# Redesigning a nanobody against an NTP transferase domain-containing protein from *Thermococcus* sp.

The target is the NTP transferase domain-containing protein from *Thermococcus* sp., and the binder is a nanobody.

Target sequence: MAMPKTAVILAAGLGTRMGGKPKGLLKVAGREILYRTMTLLQRNGVERFVIVTNERYAPLYREFLERHGFTAELVINPEPEKGNGHSLHLAKGTVSGKFVLVMSDHVYS

Starting nanobody sequence: QVQLVESGGGLVQAEGSLRLSCLVSGDVSINQIMGWYRQAPGKQREFVARILNDGGTQYADSVRGRFTISKDNSKKTLYLQMGSLQPEDTAVYYCRLVLLRDYWGQGTQVTVSS

Co-folded model of the target and the binder:
């Protein structure tokens, strides 16, 4: 099945505190989990990203995107405690058509 | 403002070679997804090749093994080396830069005579 050209990445959760960074930006073997996810998605046909994050983490994701040259739209969930359903609702306001949904802190293969 | 300008097209005999260039101007990095597309008269624009953020390359089946995509970050230029050209490769070739919106060049004509 062909992959949609857009991926929505849910990254608003306040999860585990690990050096003040969200888990998706922690490195495994020298590379952030999110970097690995985004490059895997690109190899499978994704061209556009929407990242839903929170106010606290947004600057960290912005720095990450700039450092690696990724282009993504950042969407701020002001109420991250409402969970991933609310984050998805906010993302649907910025995406038309099909998309693949992924979690920023999950290791995909 | 971001602009893409293709060059290097022309008339070439079958089995010949051409190298296309796409110069990117403006305050933008070319680390993004970039690619080449082509459109023959009366046909839809079709994918030819792309290069990804991690440097990986992908090709349409019809050009795999004959075309090579590459880029030079210092010159902000994307290339398409085209070998073993056939008449069915005749088309206008377009450079694409994938940002939050797509940017396209105006195209360069490649004509392969038999």
């Amino acid at each position: 099945m062909a992959m949609p050209k857009t991926a929505v990445i849910l990254a608003a959760g306040l999860g585990t505190r690990m050096g003040g960074k969200p888990k998706g930006l922690l490195k495994v073997a020298g590379r952030e989990i999110l970097y690995r996810t985004m490059t895997l998605l690109q190899r499978n046909g994704v061209e556009r990203f929407v990242i839903v994050t929170n106010e606290r983490y947004a600057p960290l994701y912005r720095e990450f995107l700039e450092r690696h040259g990724f282009t993504a739209e950042l969407v701020i969930n002001p109420e991250p405690e409402k969970g991933n359903g609310h984050s998805l609702h906010l993302a649907k306001g910025t995406v038309s058509g099909k998309f693949v949904l992924v979690m920023s802190d999950h290791v995909y293969s | 403002q971001v602009q893409l300008v293709e060059s290097g097209g022309g008339l070439v005999q079958a089995e010949g070679s051409l190298r296309l260039s796409c110069l990117v101007s403006g305050d933008v990095s070319i680390n993004q997804i970039m690619g080449w597309y082509r459109q023959a008269p009366g046909k839809q624009r079709e994918f030819v090749a792309r290069i990804l953020n991690d440097g990986g390359t992908q090709y349409a089946d019809s050009v795999r093994g004959r075309f090579t995509i590459s880029k030079d970050n210092s010159k902000k230029t994307l290339y398409l080396q085209m070998g073993s050209l056939q008449p069915e490769d005749t088309a206008v070739y377009y450079c694409r830069l994938v940002l939050l919106r797509d940017y396209w060049g105006q195209g360069t004509q490649v004509t392969v005579s038999s």

Residues are numbered sequentially along each chain. Both the structures and the binding outcomes described here were computed; none was measured in a laboratory.

## Trial 1: R96N

R96 sits in the binder's CDR3. In the starting design, which served as the first reference, its positive side chain formed a salt bridge with E47, an acidic residue in a target loop. The mutation put a neutral, shorter asparagine there.

Scored computationally, the R96N variant was detrimental, and by a large margin. The reference stayed as it was. N96 made no steady contact with the target, and the binder's own D102 now lay close to E47, acid near acid. The likely reason is the loss of the positive charge that had answered E47.

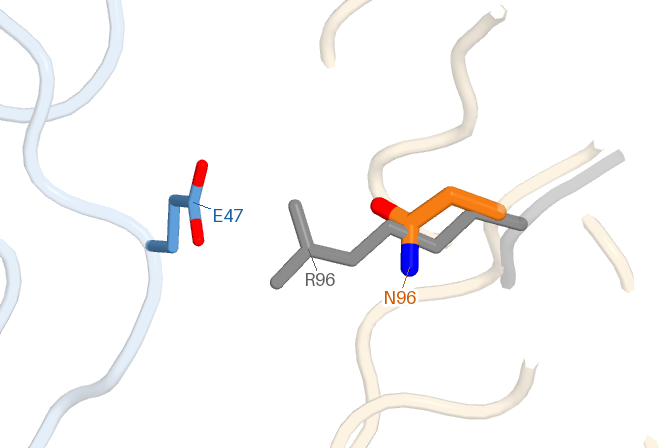
Close-up of R96N with the old side chain in gray, the new one in orange and target residue E47 in blue. Only one of the repeated predictions is pictured each time, with dashes for its possible hydrogen bonds; some don't hold up in repeat predictions, and the text doesn't count them.

## Trial 2: N53L

N53, in CDR2, was one of the busiest binder residues. Its side chain hydrogen-bonded to Q42 on a target helix and to the backbone of G69 in a target loop, its backbone also bonded to Q42, and it packed against Q42 and F70. Leucine is similar in size but greasy.

The short version for N53L: predicted to bind worse, plainly so. The reference was kept. L53 held on to the backbone hydrogen bond with Q42 and packed against G69 and F70, but the side-chain hydrogen bonds were gone. A nonpolar side chain cannot make them, and the added packing probably did not compensate.

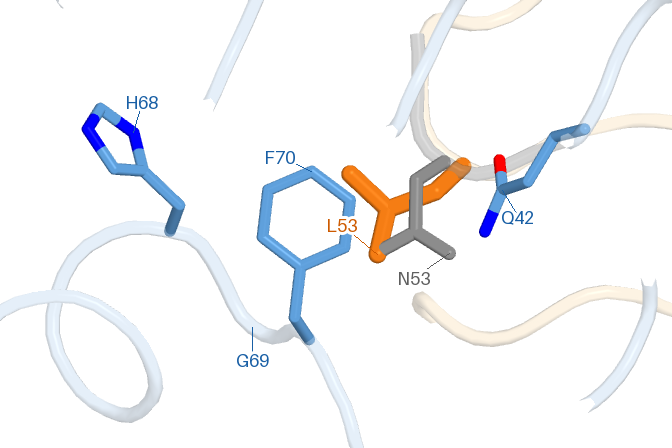
Close-up of N53L with target residues Q42, H68, G69 and F70.

## Trial 3: Q58Y

Q58 lies near the end of CDR2, where its side chain hydrogen-bonded to the backbone of R43 on the target helix. Tyrosine brought a bulkier, aromatic side chain to the same place.

Q58Y, binder against the target, was predicted to be a large regression from the reference, which therefore did not change. The model could not place this variant reliably, so its new contacts cannot be read. Tyrosine's extra bulk may have been hard to accommodate where glutamine had fitted, but that is only an inference.

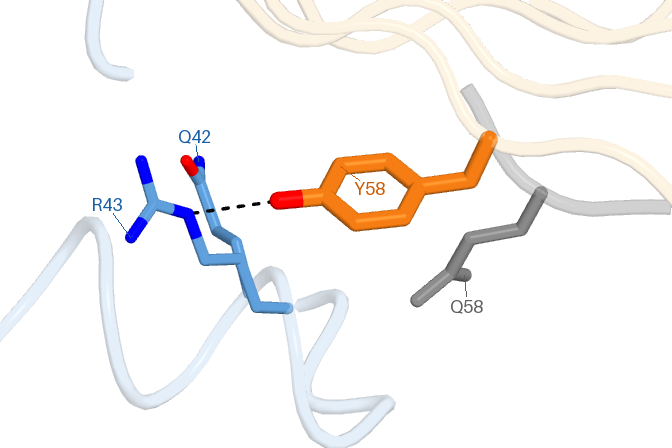
Close-up of Q58Y with target residues Q42 and R43.

## Trial 4: L100I

L100, in CDR3, packed against T71, A72 and E73, a stretch of target strand. Isoleucine has the same number of atoms and the same greasy character, differently branched.

Change: L100I. Predicted verdict: neutral for binding. The mutation was not carried forward. I100 no longer showed the steady packing, though its backbone now hydrogen-bonded to R48 on a neighboring part of the target. Similar size and polarity may be why the swap was tolerated, but the contacts alone do not settle it.

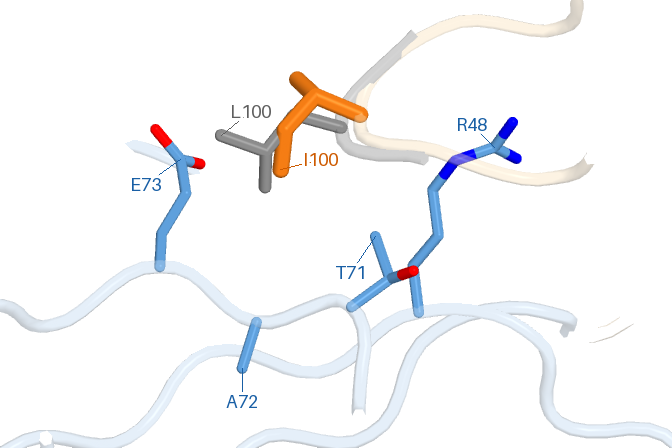
Close-up of L100I with target residues R48, T71, A72 and E73.

## Trial 5: Q32H

Q32, in CDR1, used its side chain to hydrogen-bond to the backbone of G69 and to T71. Histidine is also polar, but carries an aromatic ring.

Scored computationally, the Q32H variant was beneficial, a plain gain, and Q32H became the new reference. H32 kept both hydrogen bonds and also packed against G69. Elsewhere, V98 lost its packing against E47. The likely advantage is that histidine combines hydrogen bonding with a flat ring that can rest on the small glycine.

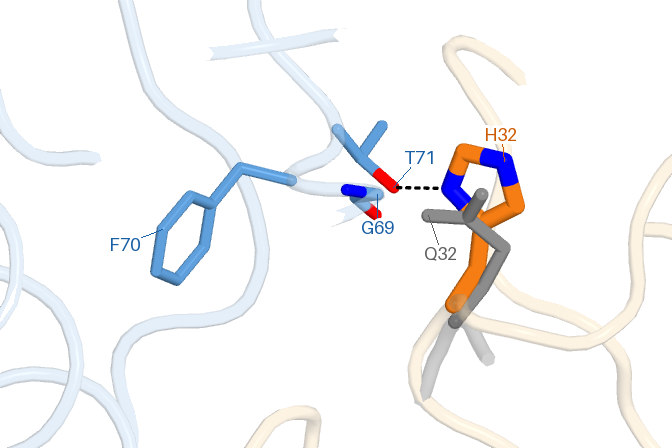
Close-up of Q32H with target residues G69, F70 and T71.

## Trial 6: L100A

In the new reference, L100 packed against T71 and A72, while its backbone hydrogen-bonded to R48. Alanine kept the position nonpolar but removed most of the side chain.

The short version for L100A: predicted to bind worse, by a plain margin. The reference remained Q32H. A100 retained the backbone hydrogen bond to R48 but lost the packing on the strand. The shortfall probably reflects missing greasy bulk, which fits with isoleucine, a side chain of full size, having held level here earlier.

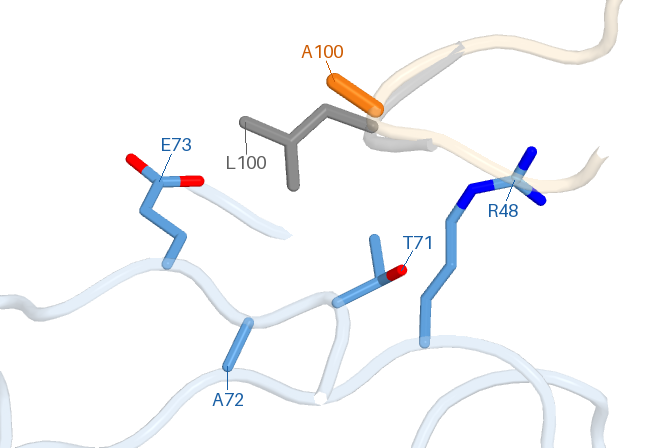
Close-up of L100A with target residues R48, T71, A72 and E73.

## Trial 7: L99T

L99, next door in CDR3, touched the target through its backbone, which hydrogen-bonded to R48. Threonine is smaller and more polar.

L99T, binder against the target, was a predicted regression from the reference, plain in size, so nothing was carried forward. T99 kept the backbone hydrogen bond to R48, but the neighboring L100 lost its own. A disturbance of the loop is a possible cause, though the contacts do not show why threonine would bring it about.

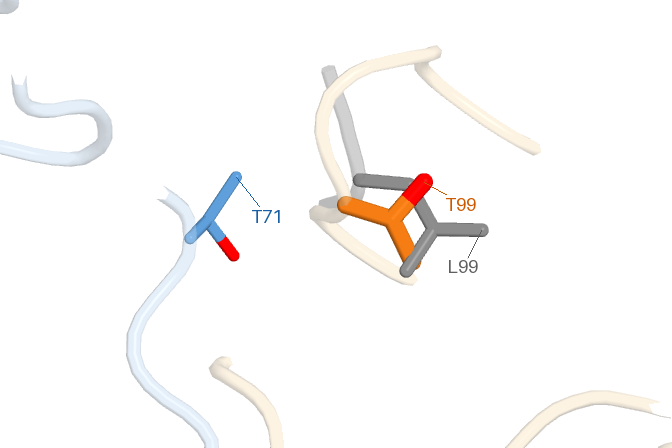
Close-up of L99T with target residue T71.

## Trial 8: L99I

The same residue, L99, was changed again, with its backbone hydrogen bond to R48 still in place in the reference. Isoleucine preserved leucine's size and greasiness and altered only its shape.

Change: L99I. Predicted verdict: strongly destabilizing for binding. Q32H stayed the reference. The model gave no trustworthy placement for the variant, so the fate of the hydrogen bond is unknown. Because isoleucine is as nonpolar as leucine, polarity cannot be the whole story at this position, and the contacts leave the result unexplained.

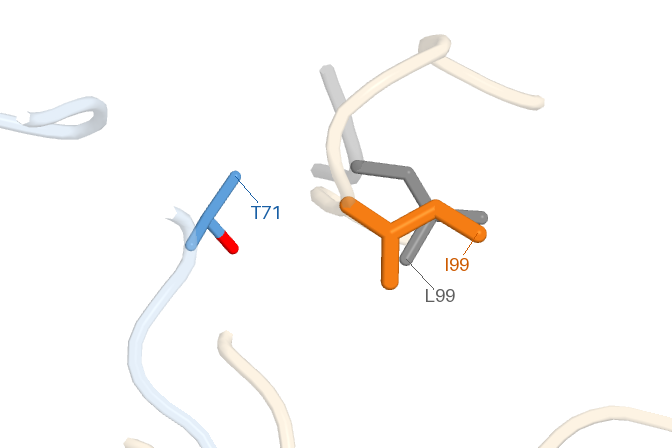
Close-up of L99I with target residue T71.

## Trial 9: N53D

N53 still bonded to Q42 through both side chain and backbone and packed against Q42 and F70. Its side chain now hydrogen-bonded to the backbones of both H68 and G69. Aspartate is almost the same size as asparagine but negatively charged.

Scored computationally, the N53D variant was detrimental, by a large margin, and was dropped. No dependable placement emerged, so its contacts cannot be described. With size nearly unchanged, the added negative charge is the likeliest culprit.

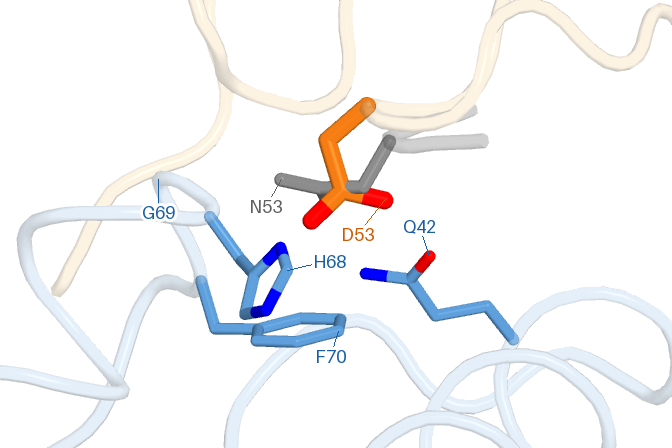
Close-up of N53D, laid onto the earlier design's pose, with target residues Q42, H68, G69 and F70.

## Trial 10: N31L

N31, in CDR1 beside H32, made only slight contact with G69. Leucine replaced a polar side chain with a greasy one.

The short version for N31L: no real change in predicted binding. The reference was retained. L31 did pack against G69, so a contact was gained without a visible benefit. One possible reading is that this packing was offset by burying less polar surface, but the contacts do not show it.

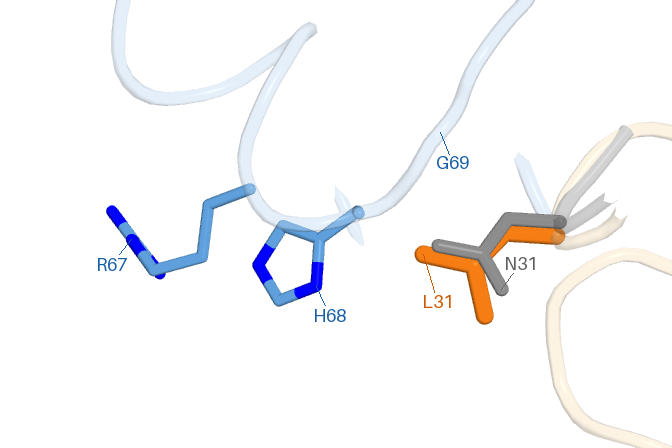
Close-up of N31L with target residues R67, H68 and G69.

## Trial 11: L100Y

L100 was still packing against T71 and A72, with its backbone hydrogen-bonded to R48. Tyrosine offered a larger, aromatic side chain with a polar tip.

L100Y, binder against the target, was predicted to be a large step back from the reference, which stood unchanged. Y100 made only marginal contact with R48 and T71, and H32 lost its hydrogen bond to T71. Tyrosine was probably too large for the space that leucine had filled.

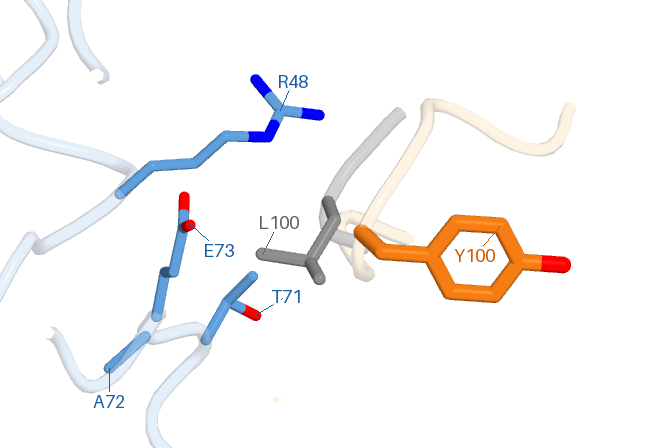
Close-up of L100Y with target residues R48, T71, A72 and E73.

## Trial 12: L52P

L52, in CDR2, packed against Q42 and R43 on the target helix. Proline is smaller and stiffens the backbone.

Change: L52P. Predicted verdict: strongly destabilizing for binding. The reference was not updated. P52 only grazed Q42. Nearby, N53 lost its backbone hydrogen bond to Q42, its packing there and its side-chain bond to the backbone of G69, while gaining packing against G69. The loss of leucine's greasy contact is a likely contributor.

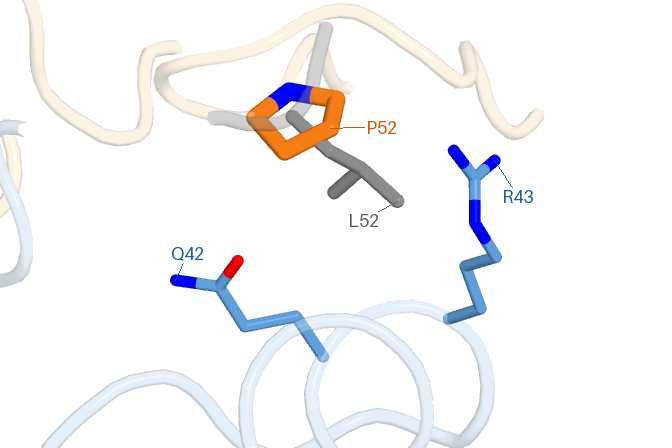
Close-up of L52P with target residues Q42 and R43.

## Trial 13: G56V

G56, in CDR2, has no side chain and made no steady contact with the target. Valine added a small greasy group.

Scored computationally, the G56V variant was beneficial, again a plain gain, and the reference became Q32H + G56V. V56 packed against R43. N53 showed the same rearrangement as with L52P, so that shift does not by itself doom a design. The new contact with R43 is the likeliest source of the gain.

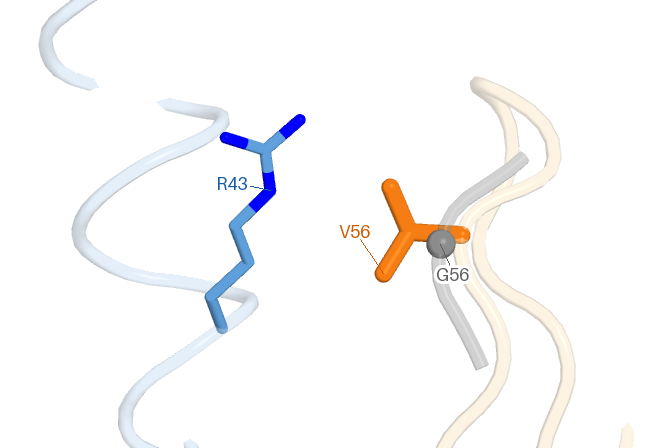
Close-up of G56V with target residue R43.

## Trial 14: R101E

R101, in CDR3, lay at the edge of the interface and only brushed R48. Glutamate reversed its charge.

The short version for R101E: predicted binding about the same, so the mutation was not adopted. E101 touched R48 just as lightly, although the side chain of R50 gained a hydrogen bond to the backbone of Q42. An acid near a basic residue might have been expected to help, but the contact was probably too slight to matter.

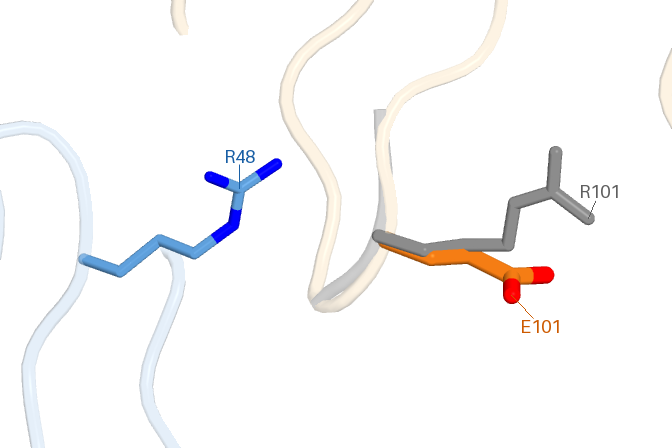
Close-up of R101E with target residue R48.

## Trial 15: I33V

I33, in CDR1, packed against Q42 and E47. Valine is equally greasy but one carbon smaller.

I33V, binder against the target, was predicted to be a large regression from the reference, and Q32H + G56V carried on. V33 made only faint contact with Q42. The missing carbon probably left the side chain too short to fill its place.

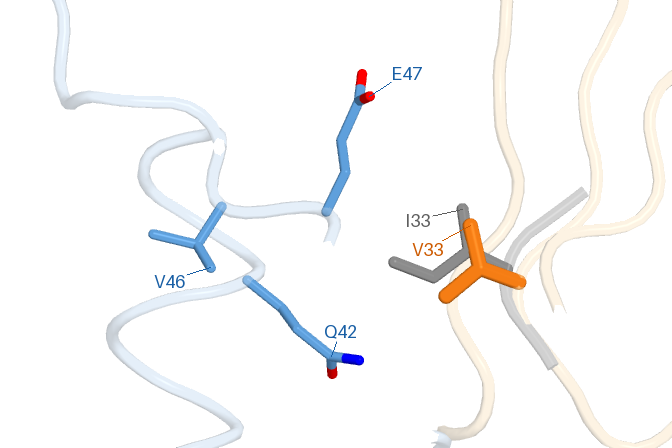
Close-up of I33V with target residues Q42, V46 and E47.

## Trial 16: D54P

D54, in CDR2, formed a salt bridge with R43. Proline removed the charge and made the backbone more rigid.

Change: D54P. Predicted verdict: strongly destabilizing for binding. The reference did not move. P54 packed against Y35 on a target helix, and N53 regained its backbone hydrogen bond to Q42 and its packing there while losing its packing on G69. Those gains probably did not make up for the lost salt bridge.

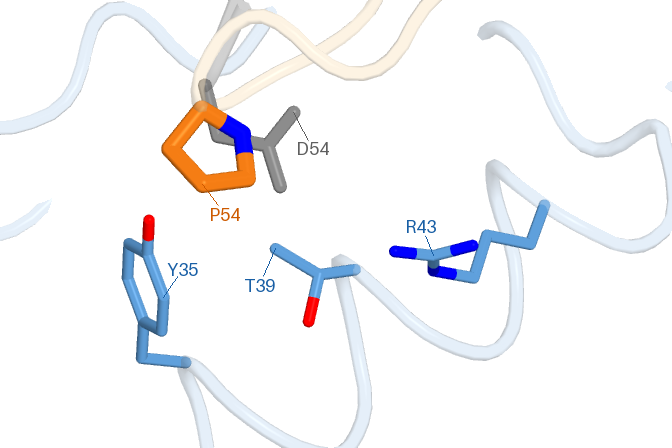
Close-up of D54P with target residues Y35, T39 and R43.

## Trial 17: D54A

The same salt bridge between D54 and R43 was at stake, this time with alanine, which removes the charge without proline's rigidity.

Scored computationally, the D54A variant was detrimental, plainly though not drastically, and was not carried forward. A54 barely reached Y35. Losing the negative charge opposite R43 is the likely reason. Proline's larger predicted penalty hints that its stiffness added a further cost.

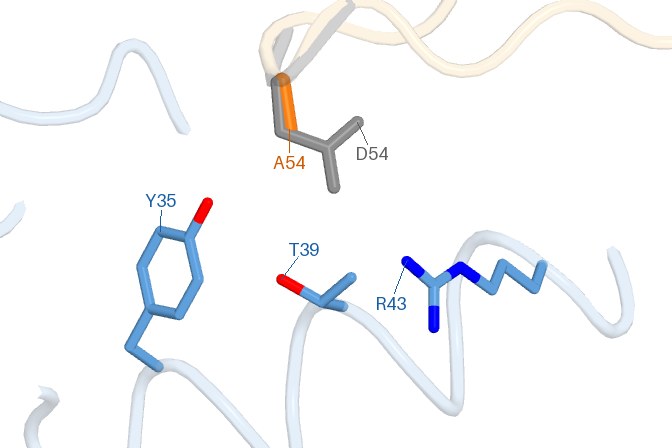
Close-up of D54A with target residues Y35, T39 and R43.

## The final design

The best design was Q32H + G56V, predicted to bind far better than the starting nanobody.

Final nanobody sequence: QVQLVESGGGLVQAEGSLRLSCLVSGDVSINHIMGWYRQAPGKQREFVARILNDGVTQYADSVRGRFTISKDNSKKTLYLQMGSLQPEDTAVYYCRLVLLRDYWGQGTQVTVSS

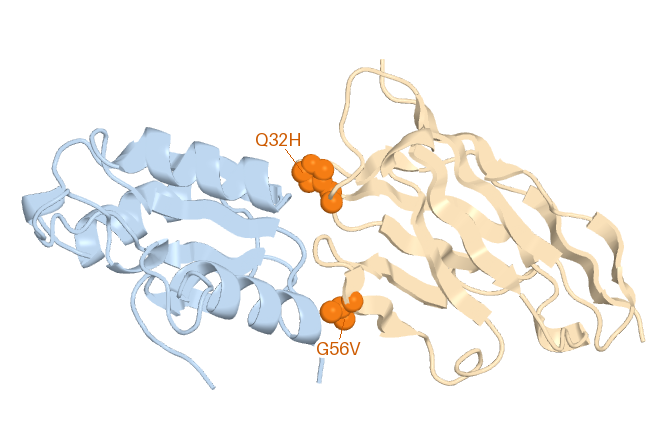
The whole final complex, with the target in pale blue, the binder in pale orange and the side chains that differ from the start as orange spheres.

## What this target wants from a binder

The predictions favor matching charges across the interface. An acid at binder position 54 suits the target's R43, and a basic residue at 96 suits E47. R50 also pairs with E47, and D102 with R48, but neither was tested by mutation.

Around the target's Q42 and its H68–F70 segment, position 53 favors a neutral side chain that can hydrogen-bond: both leucine and aspartate were predicted to be worse than asparagine. Position 32 favors histidine, which can bond to T71 and the G69 backbone while packing on G69. Glutamine at 58 is best left alone, at least in preference to tyrosine.

Greasy side chains need the right size. Leucine at 52 and isoleucine at 33 fit the surface around Q42, and the smaller replacements tried there fared much worse. Position 100 wants a mid-sized greasy residue against the T71–A72 strand: alanine appeared too small and tyrosine too large, while isoleucine was tolerated. Leucine at 99 should stay, though the reason is unclear. Valine at 56 adds useful packing on R43.

Positions 31 and 101 seem forgiving of the single changes tried. What the predictions advise against is removing a charge that has a partner, placing a negative charge at 53, or putting proline at 52 or 54. A new contact alone is no guarantee of improvement, as N31L and D54P both showed.